This site on guanylate cyclase from Araneus ventricosus posed a mixed chemical problem: a binder had to cover aliphatic and aromatic side chains on the target's helices and N-terminal loop while accommodating the acidic and basic groups around them. The starting point was a 68-residue minibinder. All structures and binding changes described here were computed, with a model judging predicted interfaces, and none was measured.

Target sequence: MKIVFKGSLLWTAPEHLRRREPYLHGSKKGDIYSFAIILQEVVTRSLPFEPKERCGRSVRFLSTEDIIDRIRMGTTPPYRPEIAHDECPPDMLDLIKKCWEENPEDRPSFPEIKHKLKKITK

Starting binder: MSILAEYYKKMRELQKLLAIYRASKYKNGEGYLAVNLSPEELEEIKRESIDILMDILDLVEEYRDENQ

The two are predicted to dock like this:
């Protein structure tokens, strides 16, 4: 089982995107990746990879399929949603980035995430 | 209620909150943007969303442990 908003592969961990059937298998580390994308939605008030408003003038032209392909390829650095420095505290930003690390083994455990999140939101 | 049923209930609650949260961002000429929220209300929704997310983490962990 994994966290999926709106049935989109944008919340799906890269290692699952590389499988023939991305939705077939759940994993703890895959859930942690999906959690990171959701936490990004909370801190930015935006869907993942949503184009920035015109005040930044930048407009993304990649389709959802192109975004998913880019995540699947595992570029360096990994392709992830943008979070501006003023959208969350540094410790929250660090937590999100750790949870969506390219290597699942580098992602923190459930107890570690809960501990850090409680400290951040005190 | 089962762990899975409770998980989907929390996910639906979160989805509704995030929809309101995102909708409050669009105050443009999009007809009647339905939601005007004060800074206090925005902070409350953010805090509640994080609290629900922590509840979801607990449910997911429990589900994985029970199904090991």

The binder presented two helices. The first ran from the target's Ile3 and Phe5 toward its Val42 and Arg45. The second lay across the target's Phe35, Ile38, Leu39, Phe110 and Leu117, with salt bridges to its Lys28, Asp31 and Lys114. Each trial made one substitution in the parent, meaning the best design up to that point.

## Trial 1: K25D

With K25D, the binder was predicted to perform like the parent. Its Lys25, at the end of the first helix, had lain against the target's Arg45 and hydrogen-bonded to Ser46 and the Thr44 backbone. Aspartate kept none of this, and the bond from binder Tyr26 to target Glu50 also went. New hydrogen bonds from binder Tyr21 to target Val42 and Arg45 may have compensated. Lysine was retained.

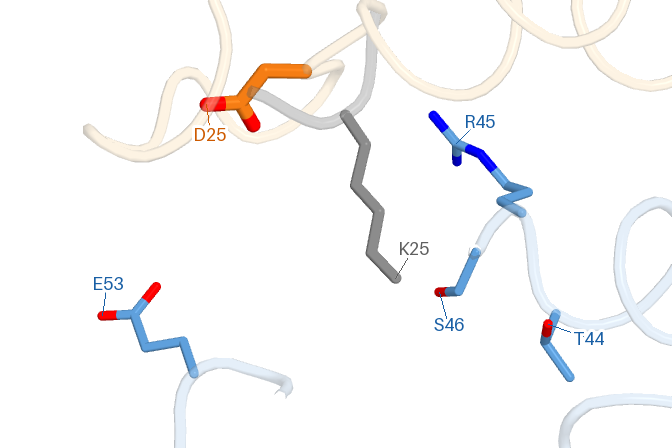
K25D beside target Thr44, Arg45, Ser46 and Glu53, with the old side chain gray, the new one orange and target residues blue. The close-ups each come from a single predicted structure, whose polar contacts are dashed; the text counts only contacts that most of the models share.

## Trial 2: P39E

The binder with P39E was expected to bind about as avidly as the parent, which stayed in place. Neither proline nor glutamate at this second-helix position engaged the target consistently, probably leaving the added charge little to act on.

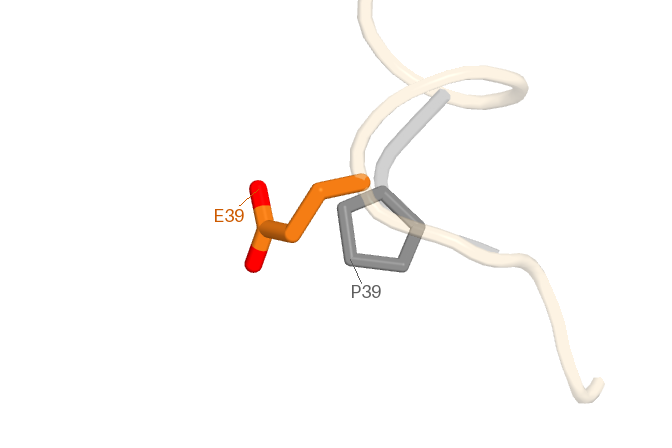
P39E, with no target residue near enough to be drawn.

## Trial 3: M54I

The M54I substitution was neutral for predicted affinity and was not kept. Methionine and isoleucine both rested against the target's Leu117 and Lys118 from the second helix. A branched hydrocarbon apparently covered this patch about as well as the longer, flexible thioether.

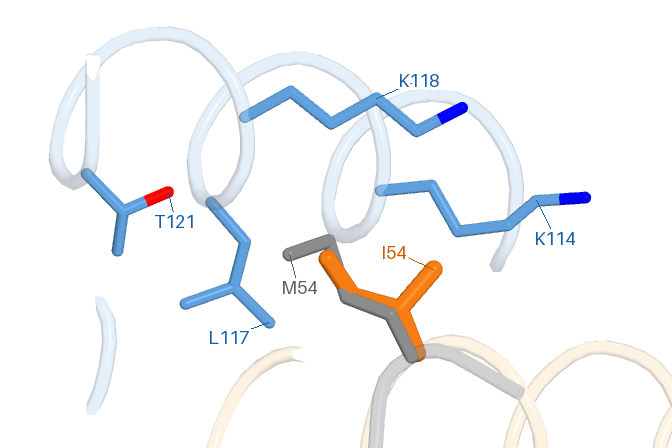
M54I beside target Lys114, Leu117, Lys118 and Thr121.

## Trial 4: Y26D

The Y26D variant's modelled affinity seemed the same as the parent's. Tyr26, in the loop between the binder's helices, had hydrogen-bonded to the target's Glu50, whereas aspartate found no lasting partner. That bond was probably worth little, although a new one from the binder's Tyr21 backbone to target Arg45 could have masked its loss. Tyrosine stayed.

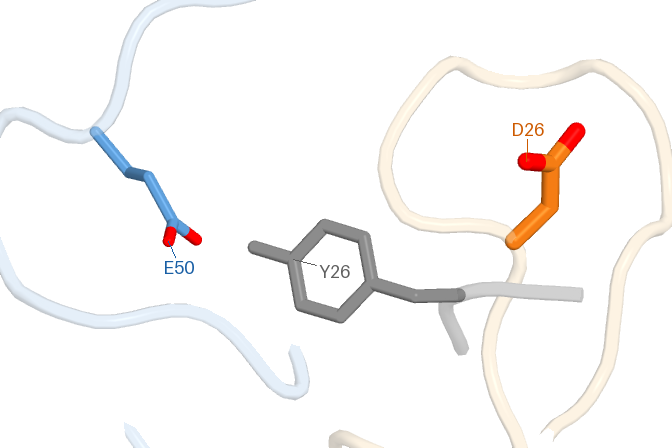
Y26D with target Glu50.

## Trial 5: I56G

Introducing I56G left computed affinity essentially unchanged. The binder's Ile56 had no persistent contact with the target in this parent, and neither did glycine. Glycine generally destabilizes helices, but no cost to binding showed here. The substitution was set aside.

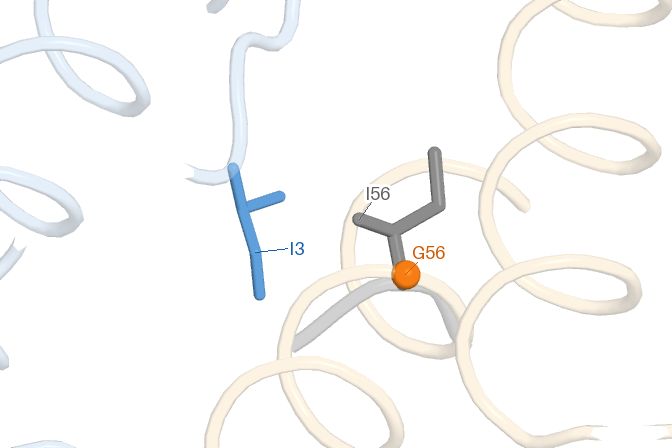
I56G near target Ile3.

## Trial 6: K46R

Following K46R, the complex was predicted to be about equally stable. Lys46, on the binder's second helix, had only grazed the target's Val42 and Glu87, and arginine grazed Val42 alone. Conserving the charge at so marginal a contact plausibly changed little, and the parent stood.

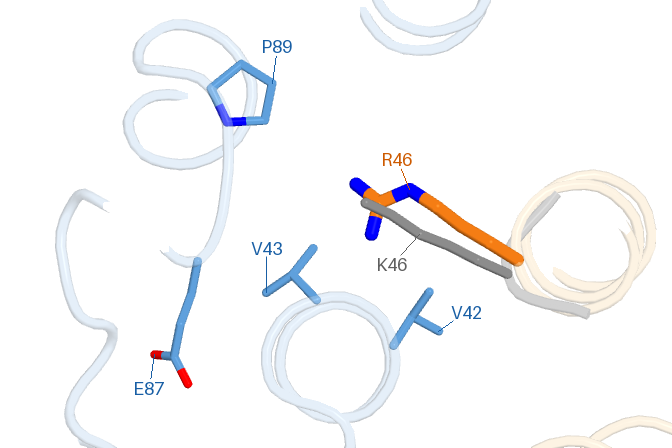
K46R near target Val42, Val43, Glu87 and Pro89.

## Trial 7: Q15V

When Q15V was assessed, the modelled binder performed on a par with the parent. Gln15 on its first helix had leaned on the target's Phe5, and the shorter valine did not sustain that contact. This suggested that the contact contributed little. Glutamine remained.

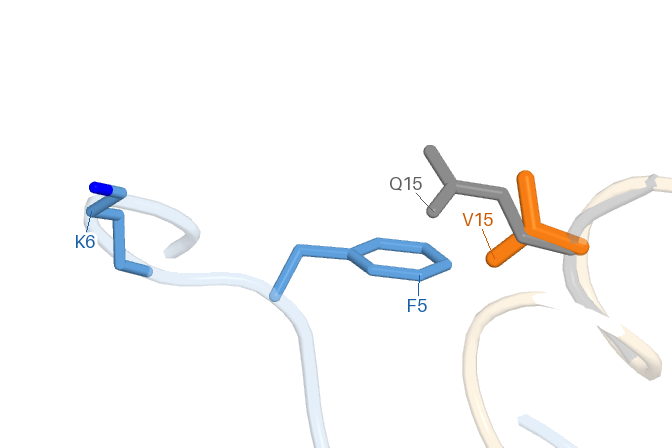
Q15V near target Phe5 and Lys6.

## Trial 8: Y63R

The binder with Y63R was expected to bind less avidly than the parent and was dropped. Tyr63, late in its second helix, had no regular partner on the target, while arginine settled against the target's Met1. The contacts did not explain the decline, since one was added and none lost.

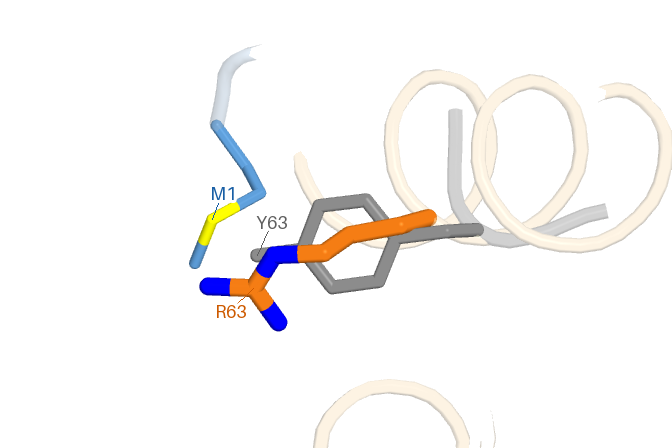
Y63R beside target Met1.

## Trial 9: Y7F

The Y7F substitution enhanced predicted affinity, and this variant became the parent. Tyr7, on the binder's first helix, had touched only the target's Ile3, whereas phenylalanine lay against Ile3, Val4 and Phe5. Nearby, binder Leu4 reached target Ile3, binder Met11 reached target Ile38, and binder Tyr8 hydrogen-bonded to the target's Val4 backbone.

A hydroxyl is costly to bury without a partner. Removing it probably let the ring sit more fully against this nonpolar stretch of loop, bringing its neighbours along.

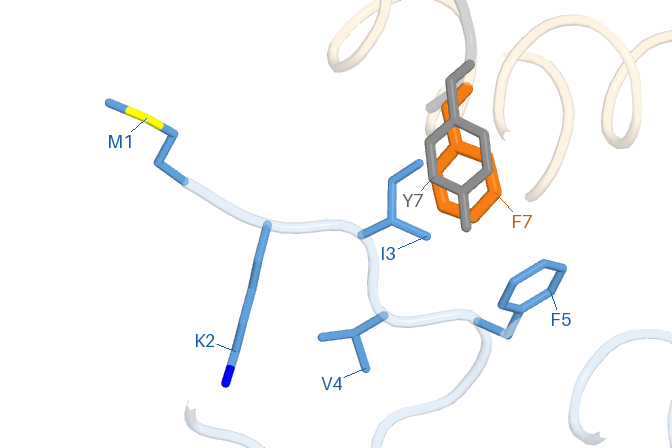
Y7F beside target Met1, Lys2, Ile3, Val4 and Phe5.

## Trial 10: V60N

The V60N variant's computed affinity appeared far lower than that of the Y7F parent. Val60, on the binder's second helix, had nestled among the target's Ile3, Phe5, Asp31 and Phe110. Asparagine still met Asp31 and Phe110 and added a hydrogen bond to Asp31, but lost Ile3 and Phe5. The binder's Phe7 also parted from target Val4.

The likely reading was that valine filled a largely nonpolar space where the target's N-terminal loop met its helices. A hydrogen bond seemingly could not repay the lost packing and the cost of stripping water from an amide. Valine was kept.

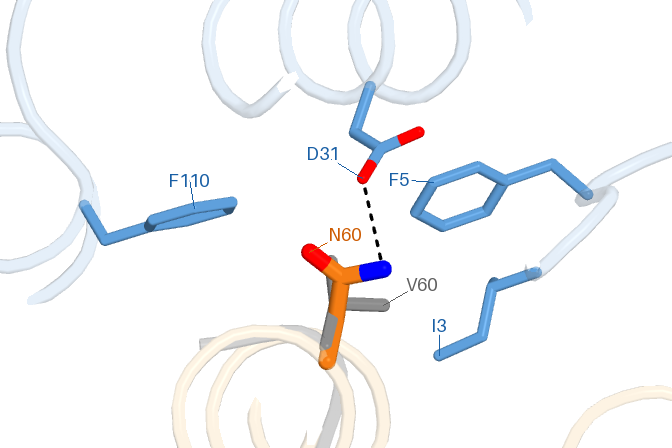
V60N among target Ile3, Phe5, Asp31 and Phe110.

## Trial 11: Y21L

Introducing Y21L increased predicted affinity, making Y7F+Y21L the parent. Leucine, late in the first helix, contacted the same target residues as tyrosine had, Val42 and Arg45. Around it, binder Lys25 gained a salt bridge to target Glu87, and binder Tyr26 a hydrogen bond to target Ser46. Less favorably, the target's Arg45 lost contact with binder Arg22 and came close to the like charge of binder Lys46.

A compact aliphatic group may have fitted Val42 and the hydrocarbon stem of Arg45 better, allowing the polar neighbours to rearrange. The effects of fit and of the new polar bonds could not be separated.

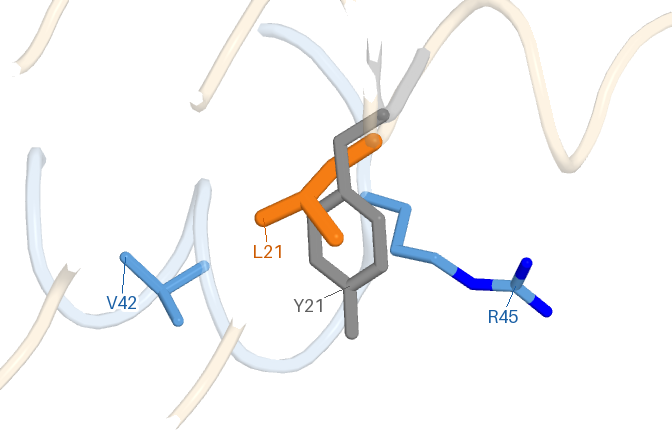
Y21L beside target Val42 and Arg45.

## Trial 12: L42R

Following L42R, the modelled complex was about as stable as the parent's. Arginine preserved the contact that leucine had made from the second helix to the target's Arg45, but placed two positive charges together. Binder Ile50 also lost target Leu117. Water may have screened the repulsion between these flexible side chains. Leucine was retained.

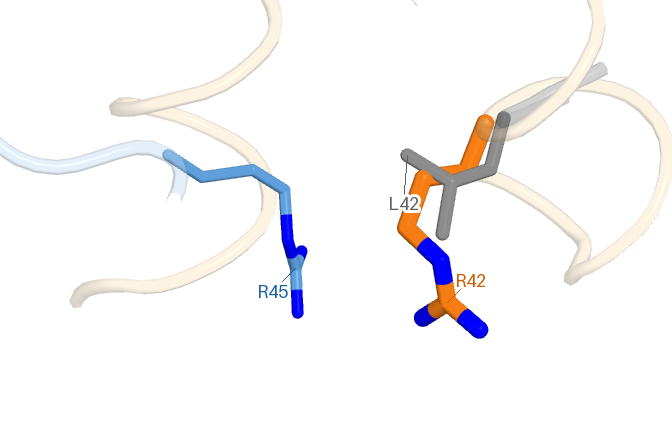
L42R beside target Arg45.

## Trial 13: L57A

On assessment, the L57A binder was predicted to match the parent, which was kept. Leu57, on its second helix, had pressed against the target's Phe35, Phe110 and Ile113, while alanine touched Phe110 and Lys114. Binder Met54 and Asp58 gained packing against target Lys114, and binder Glu61 moved its salt bridge from that lysine to target Lys28. These adjustments may have offset the lost hydrophobic bulk.

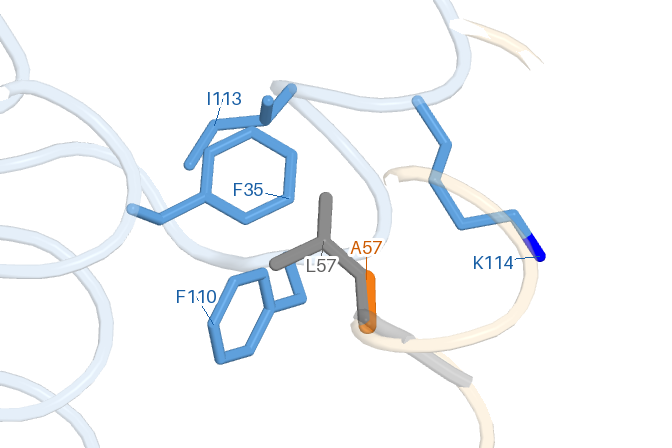
L57A among target Phe35, Phe110, Ile113 and Lys114.

## Trial 14: L53A

The binder with L53A was expected to bind as avidly as the parent. Its Leu53, a helical turn before Leu57, had covered the target's Phe35, Ile38 and Leu39, and alanine reached only Phe35. Elsewhere, binder Met11 gained target Lys6 and binder Ile50 lost target Leu117. The contacts gave no clear reason why the thinner packing was tolerated. The substitution was not carried forward.

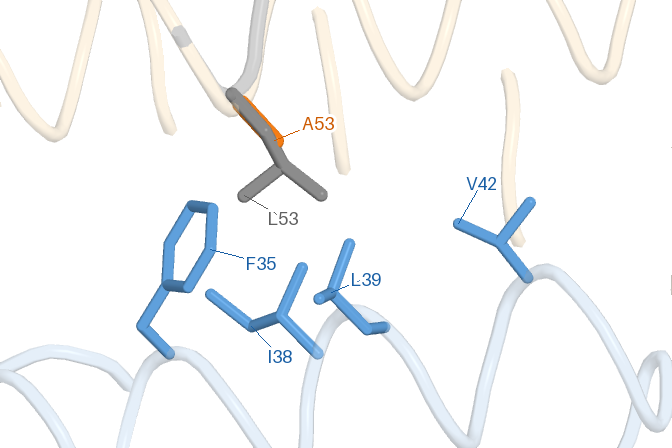
L53A near target Phe35, Ile38, Leu39 and Val42.

## Trial 15: Q15N

The Q15N substitution was neutral with respect to computed affinity. In this parent, the binder's Gln15 hydrogen-bonded to the target's Lys6, and asparagine did the same. The shorter amide apparently had enough reach but offered nothing more, so glutamine stayed.

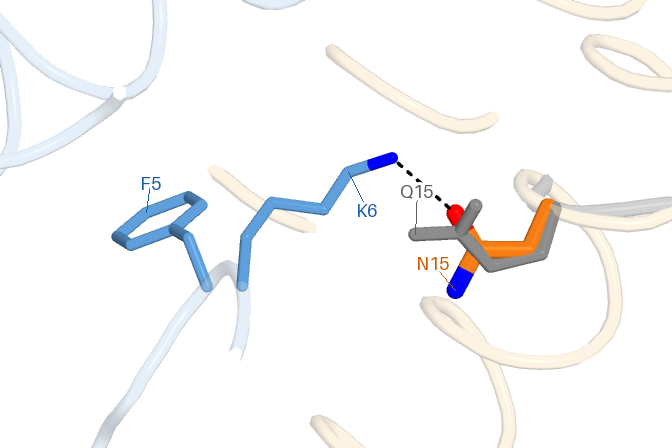
Q15N beside target Phe5 and Lys6.

## Trial 16: Y26H

The Y26H variant's predicted affinity seemed level with the parent's. Histidine preserved the binder loop's hydrogen bond to target Ser46 and added one to the target's Arg45 backbone, while binder Lys25 lost its own bond to Ser46. This looked like an even exchange of polar contacts, and the parent was unchanged.

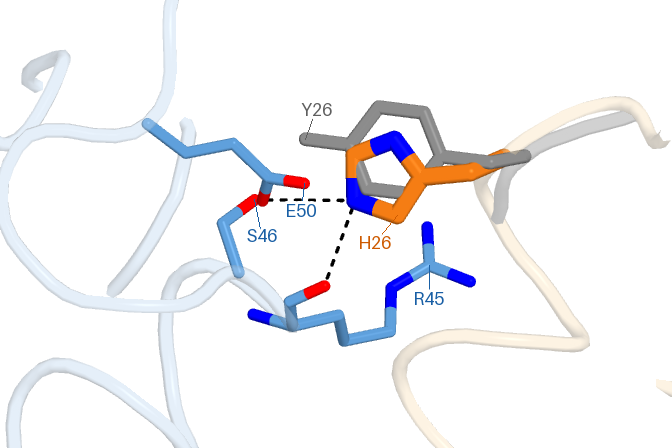
Y26H near target Arg45, Ser46 and Glu50.

## Trial 17: M54E

Introducing M54E left modelled affinity about where it had been. The binder's Met54 had touched the target's Leu117 and Lys118, whereas glutamate kept only Leu117 and formed no salt bridge with the nearby lysines. Binder Tyr26 gained a hydrogen bond to target Glu50, and binder Ile50 lost target Leu117. Tolerance of both isoleucine and glutamate suggested a partly exposed position. Methionine remained.

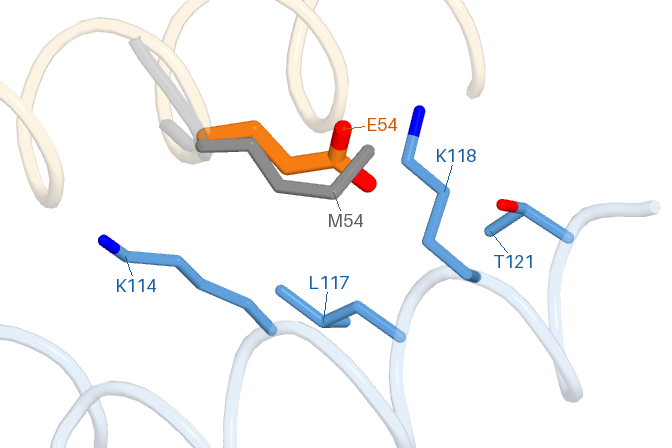
M54E near target Lys114, Leu117, Lys118 and Thr121.

## The resulting design

The best design overall was Y7F+Y21L, which was predicted to bind far better than the starting binder.

Final sequence: MSILAEFYKKMRELQKLLAILRASKYKNGEGYLAVNLSPEELEEIKRESIDILMDILDLVEEYRDENQ

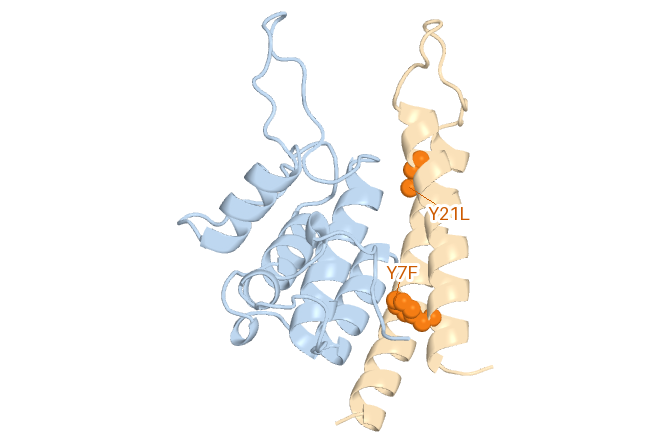
The whole final complex, with the target pale blue, the binder pale orange and the Y7F+Y21L side chains as orange spheres.

The predictions favored nonpolar side chains at three binder positions: phenylalanine at 7 against the target's Ile3, Val4 and Phe5, valine at 60 between that loop and target Phe110, and leucine at 21 against target Val42 and Arg45. Each was compared with only one alternative. The clearest thing to avoid was a polar amide at 60, even one that made a hydrogen bond. Arginine at 63 was also disfavored, for reasons that remained unclear.

Binder Leu53 and Leu57 covered the target's helical face around Phe35, yet each could become alanine without an evident predicted cost. They were never shortened together. Binder positions 15, 25, 26, 39, 42, 46 and 54 tolerated what was tried, as did 56, although it was tested before Ile56 came to rest on target Phe5. The salt bridges from binder Asp58, Glu61, Arg64 and Asp65 were never probed directly. Overall, the predictions favored close hydrophobic fit at the target's N-terminal loop and beside its Val42, while none of the added or reversed charges improved on the parent.